# Shaping a minibinder for a Bordetella DUF4174 protein

The starting design is an 85-residue minibinder that lays its third and fourth helices against a DUF4174 domain-containing protein from Bordetella.

Target: MNFSRKILFLLAGWSLCAVAAARSPVIVDTYPPAKGGKAPQYTVDAETRRLDRRQLGMALAAVGKDKNRGVNTPVAVLIDPALSLTDINAVSRVVRQSGMKHVRYFVYQGDRSMVSEFVPSNPDSAFPRSRLESEMMAAPK

Starting binder: MDKELEKLKNAFKDLPDEVIRQVENAYKRFKKAKDKEKGLSGLVQANYDILDKLLKEGKISDEKAKEIFAEAAKVKDELNKKYIS

Predicted starting complex, target first:
């Protein structure tokens, strides 16, 4: 029992470490503008440094260029419900333009203990050619 | 009376009746969903889609959309506590 138990813990620990290293998502947290501030802030993973939107894009592009992570690394974007829709759409655009291929978006619930997945608007639209004229008459986005 | 539905409709009260009906329909789909976590995601998606469309059409200001989205998020917290947590 003791020998089998030690081997089992080693194998379980090894598998968990390997899975975590190979499959750990990049976590993007969002924060509404500070009182008196004008722009939301972002963090990547557990880093304490707050990024602006341009810096977030550069950080994600760097993840995609990192040979140990790459563009197939999953990205989870955690949206504070106090962000404006304009800011939600802006961060979505930056994350999509970063080159990361597997992005999921979630909005925080309550005190950030729960999340609900959603898909923010993509500025690149697809529609039948027959609707082109009406789409071009729509208000600018 | 469904208290959470009325709070959700109240968050959208300044918008046309068609919009309020779309919100109510999304809430009803949540209530019918067997998987309440997926249903809640569907409600979040619907509320976002409604507001984003109005914003892009110039029918609502960004500040008003932000207020409604945040107020609706409080109702979704109540639904999470009641049906999920």
């Amino acid at each position: 029992m003791n020998f089998s138990r030690k081997i089992l813990f080693l194998l379980a620990g090894w598998s968990l470490c390997a899975v975590a290293a190979a499959r750990s998502p990049v976590i993007v947290d969002t924060y509404p503008p500070a009182k008196g501030g004008k722009a939301p802030q972002y963090t990547v993973d557990a880093e304490t440094r707050r990024l602006d939107r341009r810096q977030l894009g550069m950080a994600l592009a760097a993840v995609g260029k990192d040979k140990n992570r790459g563009v197939n690394t999953p990205v989870a974007v955690l949206i504070d419900p106090a962000l404006s829709l304009t800011d939600i759409n802006a961060v979505s655009r930056v994350v999509r333009q970063s080159g990361m291929k597997h992005v999921r978006y979630f909005v925080y619930q309550g005190d950030r203990s729960m999340v609900s997945e959603f898909v923010p608007s993509n500025p690149d639209s697809a529609f039948p050619r027959s609707r082109l004229e009406s789409e071009m008459m729509a208000a600018p986005k | 009376m469904d208290k959470e539905l009325e709070k959700l409709k109240n968050a959208f009260k300044d918008l046309p009746d068609e919009v309020i009906r779309q919100v109510e329909n999304a809430y009803k789909r949540f209530k019918k969903a067997k998987d309440k976590e997926k249903g809640l995601s569907g409600l979040v998606q619907a509320n976002y889609d409604i507001l984003d469309k109005l914003l892009k059409e110039g029918k609502i200001s960004d500040e008003k959309a932000k207020e409604i989205f945040a107020e609706a998020a409080k109702v979704k917290d109540e639904l999470n506590k009641k049906y999920i947590s």

Helix 3 follows the target from Ser116 to Ser121, setting binder Val44 and Tyr48 against target Phe118. Helix 4 runs from binder Asp62, beside target Thr86, past the target's Pro81 loop and on toward its Gln109 and Met114.

Every structure and outcome here is computed, and none is measured. Each variant is built on the current lead, the best design up to that point, and its swaps carry forward only if it takes over.

## The edges and middle of the interface

Q: Does putting asparagine in place of binder Asp62, with glutamate in place of both Ala65 and Asp77, help or hurt?

A: It hurts predicted binding badly. On helix 4, Glu65 gains a hydrogen bond to the target's Leu85 backbone. However, Asn62 bonds only to the target's Thr86 side chain, losing that residue's backbone and Ser84, and Glu77 loses the bond to target Gly110. Aspartate may suit position 62 because negative charge is favored at the start of a helix, where target Thr86 lies.

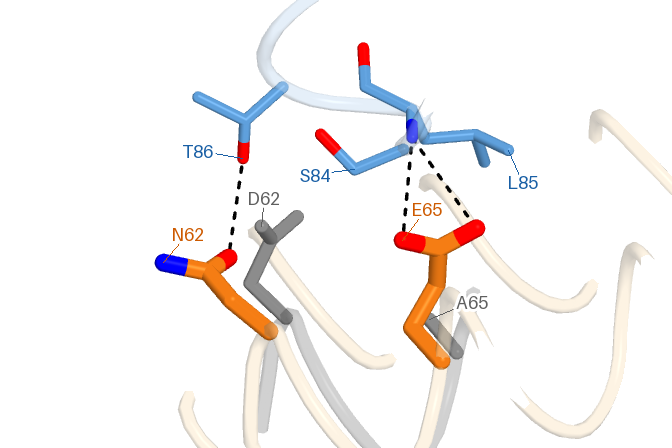
Asparagine in place of Asp62 and glutamate in place of Ala65, old side chains gray and new ones orange, with target Ser84, Leu85 and Thr86 in blue. Each close-up shows one of several predicted models, with close polar atoms joined by dashes; the text counts only contacts that most of the models share.

Q: Are histidine in place of Ser41 and tyrosine in place of both Asp52 and Lys76 tolerated without loss of affinity?

A: No, predicted affinity falls sharply, and the binder cannot be placed reliably. On helix 3, Ser41 normally hydrogen-bonds to the target's Glu117 backbone, and Asp52 to target Asn89 and Ser121. Rings may be too bulky for these polar sites.

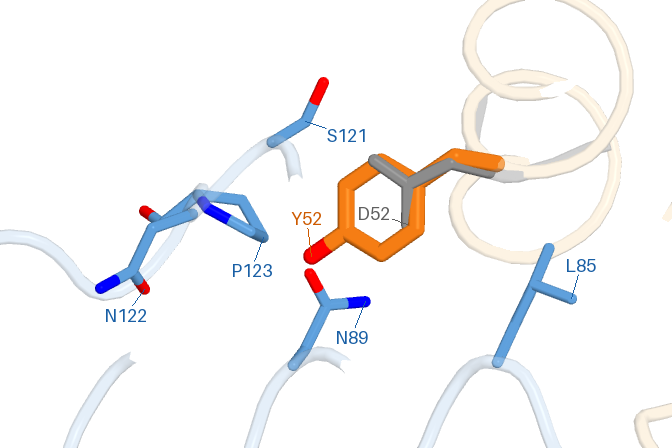
Tyrosine in place of Asp52, near target Asn89 and Ser121.

Q: What do phenylalanine in place of Tyr48, isoleucine in place of Leu55 and glutamate in place of Lys66 do to the interaction?

A: They are predicted to loosen it greatly, leaving no dependable arrangement. Phenylalanine lacks the hydroxyl that lets Tyr48 bond to target Asn89 and the Ser121 backbone. That is a plausible cost, though the other swaps also alter side chains beside the target's Ser84 to Thr86.

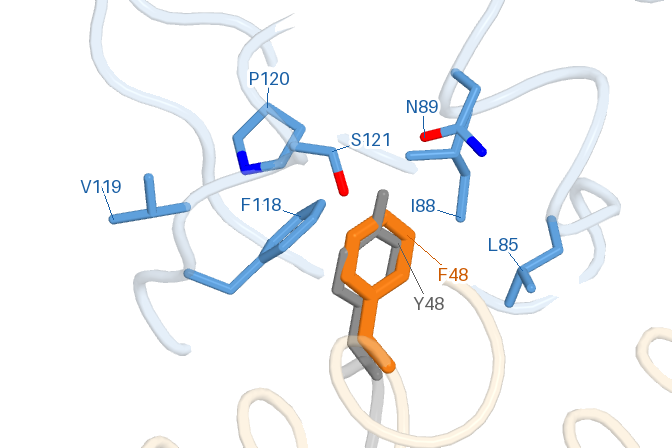
Phenylalanine in place of Tyr48, among target Leu85, Asn89, Phe118 and Ser121.

Q: Is asparagine in place of Gln45, with phenylalanine in place of Ile84, bad news for binding?

A: Yes, predicted binding weakens. The shorter Asn45 keeps the hydrogen bond to the target's Val119 backbone but no longer nestles against that residue. Binder Phe84, at the end of helix 4, finds no lasting partner, and binder Phe69 slips off target Pro81.

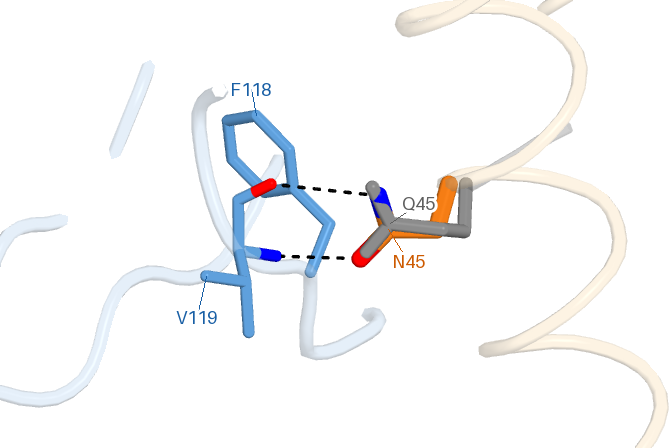
Asparagine in place of Gln45, beside target Phe118 and Val119.

Q: How does a variant with isoleucine in place of Asp52, methionine in place of Ala70 and lysine in place of Asn80 stack up against the current lead?

A: Far behind on predicted binding, with its placement uncertain. Isoleucine cannot supply aspartate's hydrogen bonds to target Asn89 and Ser121, although the helix 4 swaps near target Pro81 and Met114 may share the blame.

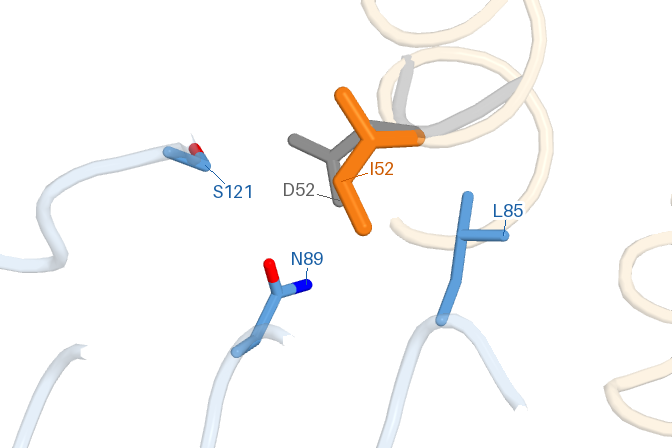
Isoleucine in place of Asp52, overlaid on the earlier design's pose, near target Leu85, Asn89 and Ser121.

Q: Do leucine in place of Asp62, methionine in place of Ala65 and serine in place of Lys76 help or hurt?

A: They hurt severely in the prediction, and no trustworthy complex emerges. Leucine resembles aspartate in shape but cannot hydrogen-bond to target Ser84 or Thr86, which may unfasten this end of helix 4.

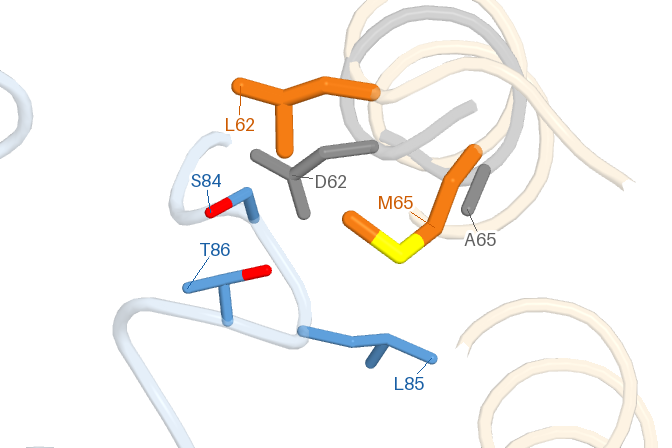
Leucine in place of Asp62 and methionine in place of Ala65, by target Ser84, Leu85 and Thr86.

Q: Can the binder take methionine in place of Val44, phenylalanine in place of Tyr48 and glutamate in place of Asp62 without losing affinity?

A: No, expected affinity drops steeply, and how the binder sits becomes unclear. Each swap looks mild, but together they lengthen the side chain against target Val107 and Phe118, remove the hydroxyl facing target Asn89 and extend the acid beside target Thr86. Their effects cannot be separated.

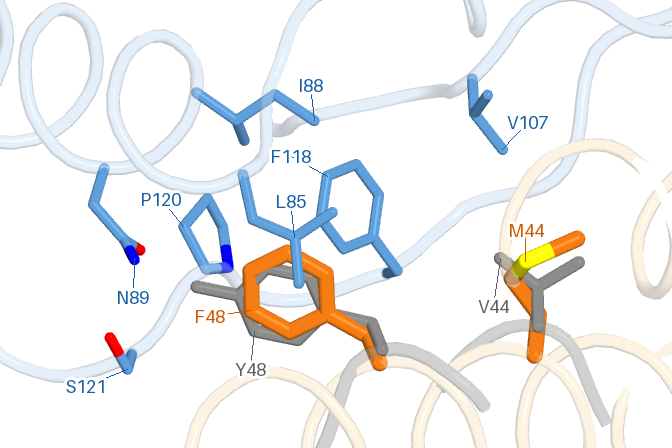
Phenylalanine in place of Tyr48 and methionine in place of Val44, with target Asn89, Val107 and Phe118.

## The target's strands and the Pro81 loop

Q: What happens to the interaction with asparagine in place of Asp49 and serine in place of Asn80?

A: Nothing notable; it is predicted to hold, and the current lead stays. Position 49 on helix 3 has no regular partner either way. Ser80 merely brushes target Met114, where Asn80 rests, and binder Asp52 loses its bond to target Ser121, suggesting that those contacts are dispensable.

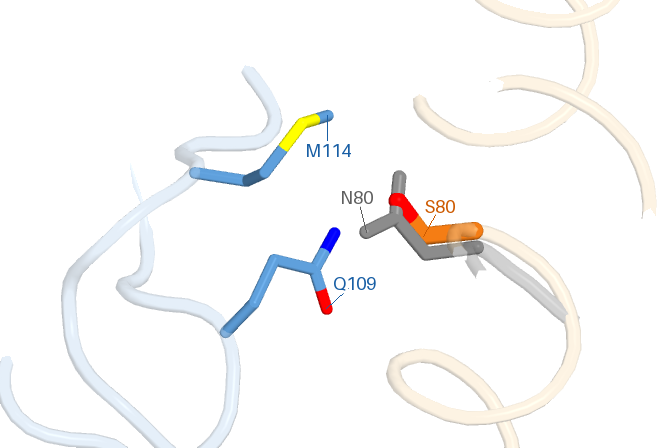
Serine in place of Asn80, near target Gln109 and Met114.

Q: Is it bad news to put aspartate in place of Leu40 and histidine in place of Ala73?

A: No, it is good news for predicted binding, and this becomes the current lead. Where Leu40 on helix 3 only grazes target Ser116, Asp40 hydrogen-bonds to it and to target Gln109. His73 on helix 4 keeps alanine's contact with target Pro81, reaches target Val107 and bonds to the target's Tyr108 backbone. Satisfying these polar groups probably contributes.

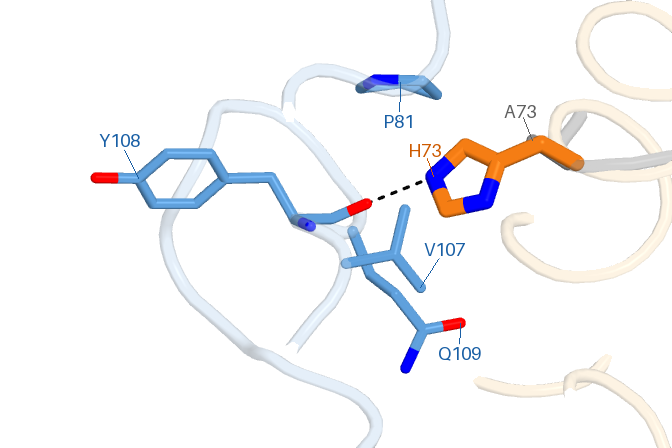
Histidine in place of Ala73, with target Pro81, Val107 and Tyr108.

Q: With asparagine in place of Asp52, phenylalanine in place of Ala70 and isoleucine in place of Asp77, how does the binder compare with the current lead?

A: It moves ahead on predicted binding, and all three swaps carry forward. Asn52 preserves the hydrogen bond to target Asn89. Phe70 covers target Pro81 and Ala82, a loop that alanine hardly reaches, while Ile77 trades a bond to the target's Gly110 backbone for packing against its Gln109. Burying more nonpolar surface may explain the gain.

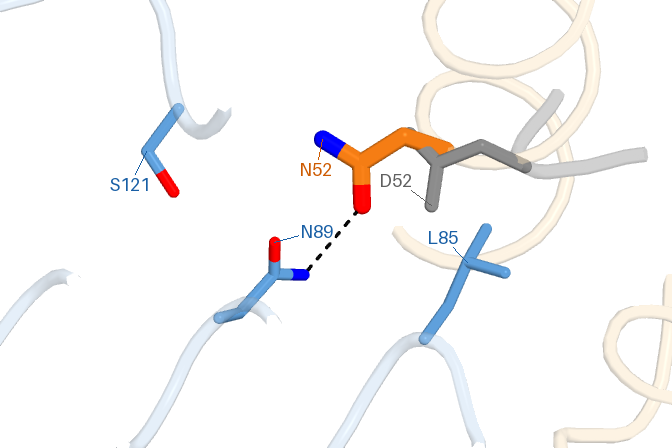
Asparagine in place of Asp52, near target Leu85, Asn89 and Ser121.

Q: Do isoleucine in place of Phe69, methionine in place of Phe70 and threonine in place of Ile77 help or hurt?

A: They hurt modelled binding a great deal. Ile69 still meets target Leu85 and Thr77 bonds to the target's Gly110 backbone, but Met70 lets go of target Pro81, and binder His73 loses its bond to target Tyr108. The aromatic pair may seat helix 4 better.

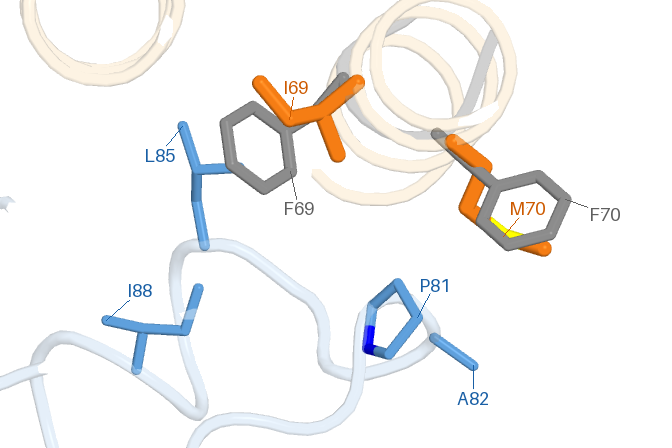
Methionine in place of Phe70 and isoleucine in place of Phe69, by target Pro81, Ala82 and Leu85.

## Across helices 3 and 4

Q: Are threonine in place of Asn52, serine in place of Leu55 and aspartate in place of Glu57 tolerated?

A: No, much predicted affinity is lost, and the binder finds no clear seat. All three swaps shorten helix 3 side chains. Leu55 only skims the target and Glu57 has no consistent partner there, so one suspect is threonine falling short of target Asn89.

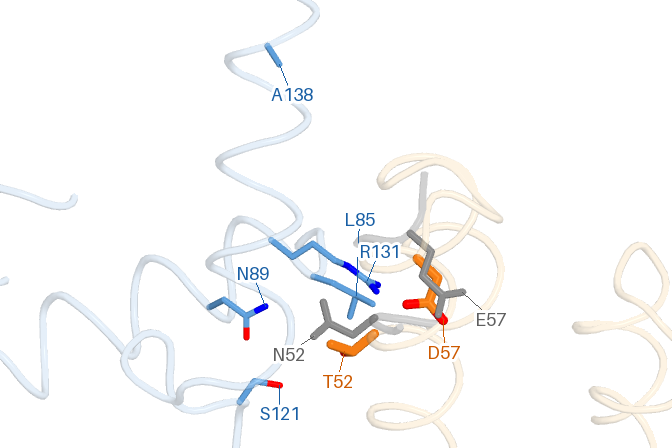
Threonine in place of Asn52 and aspartate in place of Glu57, with target Leu85, Asn89 and Ser121.

Q: What does restoring leucine in place of Asp40 and alanine in place of His73 do to the interaction?

A: It loosens the modelled interaction markedly. Binder positions 40 and 76 stop bonding to target Ser116, and Ala73 retains target Pro81 but not Val107 or Tyr108. Some added packing by binder Val44 and Phe69 apparently cannot compensate.

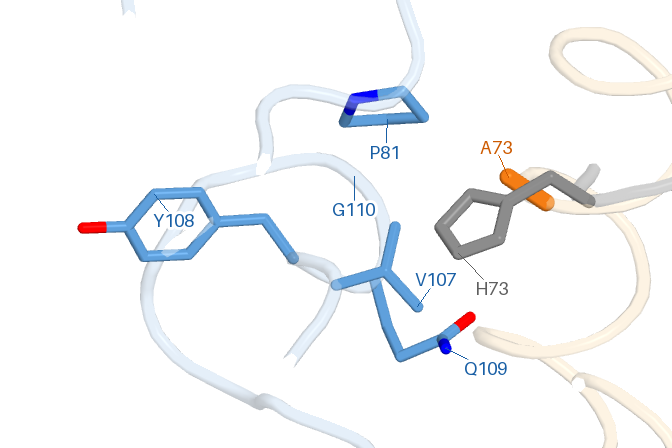
Alanine in place of His73, with target Pro81, Val107 and Tyr108.

Q: Is methionine in place of both Gln45 and Tyr48 bad news?

A: Yes, very bad news for predicted binding. Met45 abandons target Phe118 and Val119, while Met48 keeps nonpolar contacts but loses the bonds to target Asn89 and Ser121. The binder shifts, gaining packing around target Leu85 while its bonds to target Ser116 and Glu117 break. The polar tips of glutamine and tyrosine may keep helix 3 aligned.

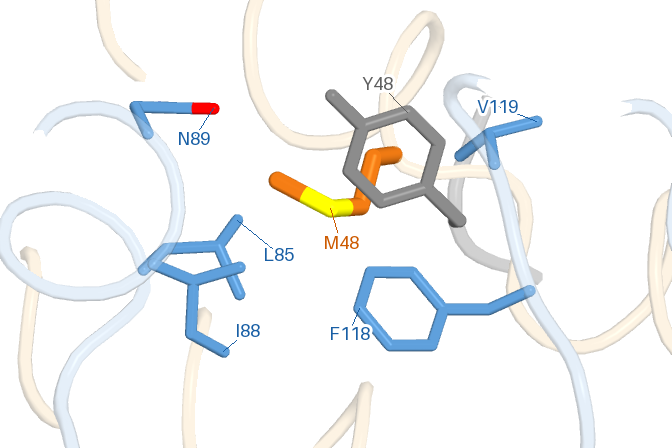
Methionine in place of Tyr48, the old binder overlaid on the new pose, with target Leu85, Ile88, Asn89 and Phe118.

Q: Where does a variant with isoleucine in place of Val44 and alanine in place of both Phe70 and Ile77 stand against the current lead?

A: Behind it, by prediction. Ile44 keeps target Phe118 but loses target Val107, and the alanines scarcely reach target Pro81 and Gln109. This fits the idea that bulk at 70 and 77 is useful, though the swap at 44 may also cost something.

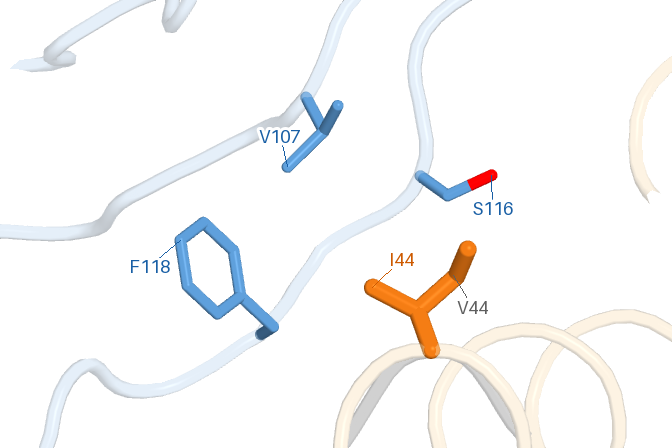
Isoleucine in place of Val44, beside target Val107, Ser116 and Phe118.

Q: Does alanine in place of His73, with tryptophan in place of Lys76, help or hurt?

A: It hurts computed binding heavily. Trp76 on helix 4 lies against target Val107, but Ala73 makes no stable contact, and neither binder Asp40 nor position 76 still bonds to target Ser116. The ring may leave the aspartate's charge stranded.

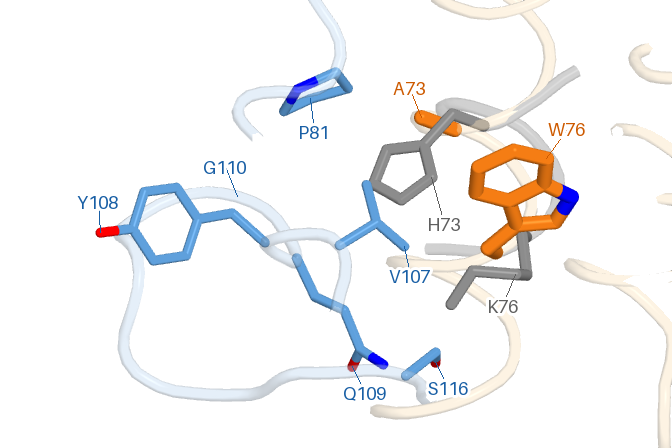
Alanine in place of His73 and tryptophan in place of Lys76, near target Pro81, Val107 and Ser116.

Q: Are leucine in place of Asp40, alanine in place of His73 and tryptophan in place of Lys76 tolerated together?

A: Yes, predicted affinity even improves, making this the current lead. The binder shifts, and packing replaces these positions' hydrogen bonds: Leu40 meets target Ser116, Ala73 target Pro81, and Trp76 target Val107. Binder Phe69 also gains target Pro81 and Ile88.

Ala73 fares far worse with only Leu40 or only Trp76, so in this setting each needs the other. Leucine probably gives the ring a nonpolar neighbor that aspartate cannot provide.

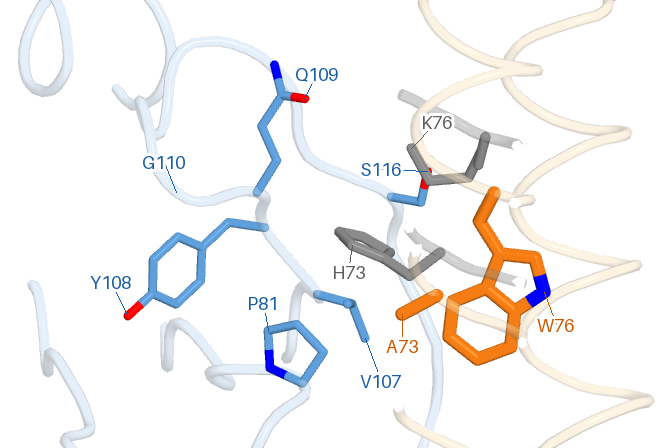
Alanine in place of His73 and tryptophan in place of Lys76, with target Pro81, Val107, Tyr108 and Ser116.

Q: What do isoleucine in place of Val44 and alanine in place of Asn80 do to the interaction?

A: They are expected to loosen it. Ile44 touches target Val107 as well as Phe118, and position 80 stays at the fringe of target Met114. The contacts do not explain the decline.

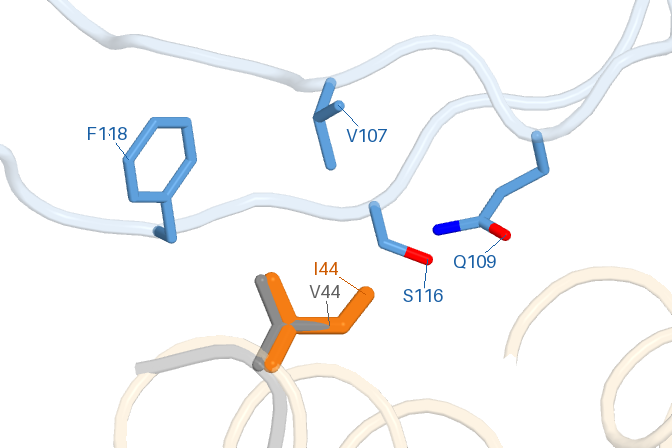
Isoleucine in place of Val44, near target Val107, Gln109 and Phe118.

Q: Is aspartate in place of Ser41, with glutamate in place of Asp62, bad news for binding?

A: Yes, predicted binding is far weaker. The binder shifts, and Asp41 keeps the bond to the target's Glu117 backbone and forms a salt bridge with target Lys6, but sits near Glu117's negative charge. Glu62 holds the target's Thr86 side chain while losing its backbone. Repulsion, excess length or both could be responsible.

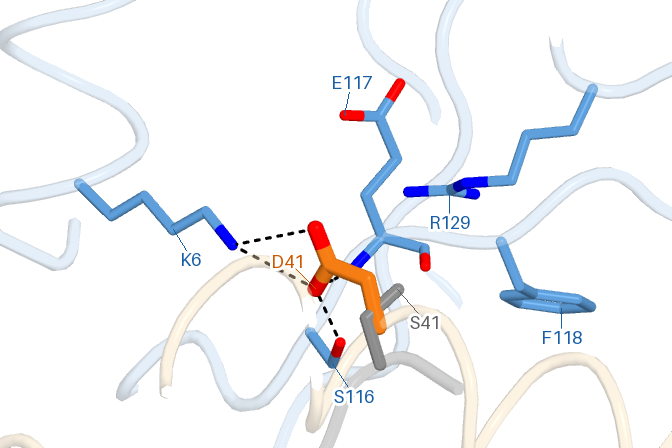
Aspartate in place of Ser41, with target Lys6 and Glu117.

## What this target wants from a binder

The best design overall: MDKELEKLKNAFKDLPDEVIRQVENAYKRFKKAKDKEKGLSGLVQANYDILNKLLKEGKISDEKAKEIFFEAAKVWIELNKKYIS

It differs from the start by Asn52, Phe70, Trp76 and Ile77. It is predicted to bind far better, with a confidently modelled interface.

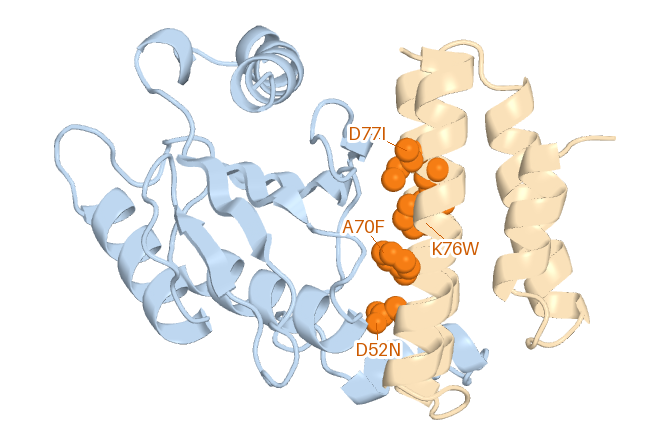
The whole final complex, target pale blue and binder pale orange, with side chains that differ from the start as orange spheres.

On helix 3, the predictions favor hydrogen bonds around a nonpolar center. Small, neutral Ser41 and long Gln45 reach the target's backbone at Glu117 and Val119, while compact Val44 and the Tyr48 ring cover target Phe118. Tyr48 and a polar residue at 52 bond to target Asn89, and Lys56 to target Ser121.

On helix 4, they favor a short acid at 62 beside target Thr86, aromatic rings at 69 and 70 around target Pro81, and isoleucine at 77 against target Gln109. Binder positions 40, 73 and 76 are best chosen together: aspartate, histidine and lysine make a workable polar set, while leucine, alanine and tryptophan do better.

The predictions discourage the mixtures of those sets tried here, as well as bulk or negative charge at 41, isoleucine at 44, loss of hydrogen bonding at 48 or 52, and replacement of Asp62. These warnings come from swaps made in groups, so the blame on any single position remains an inference.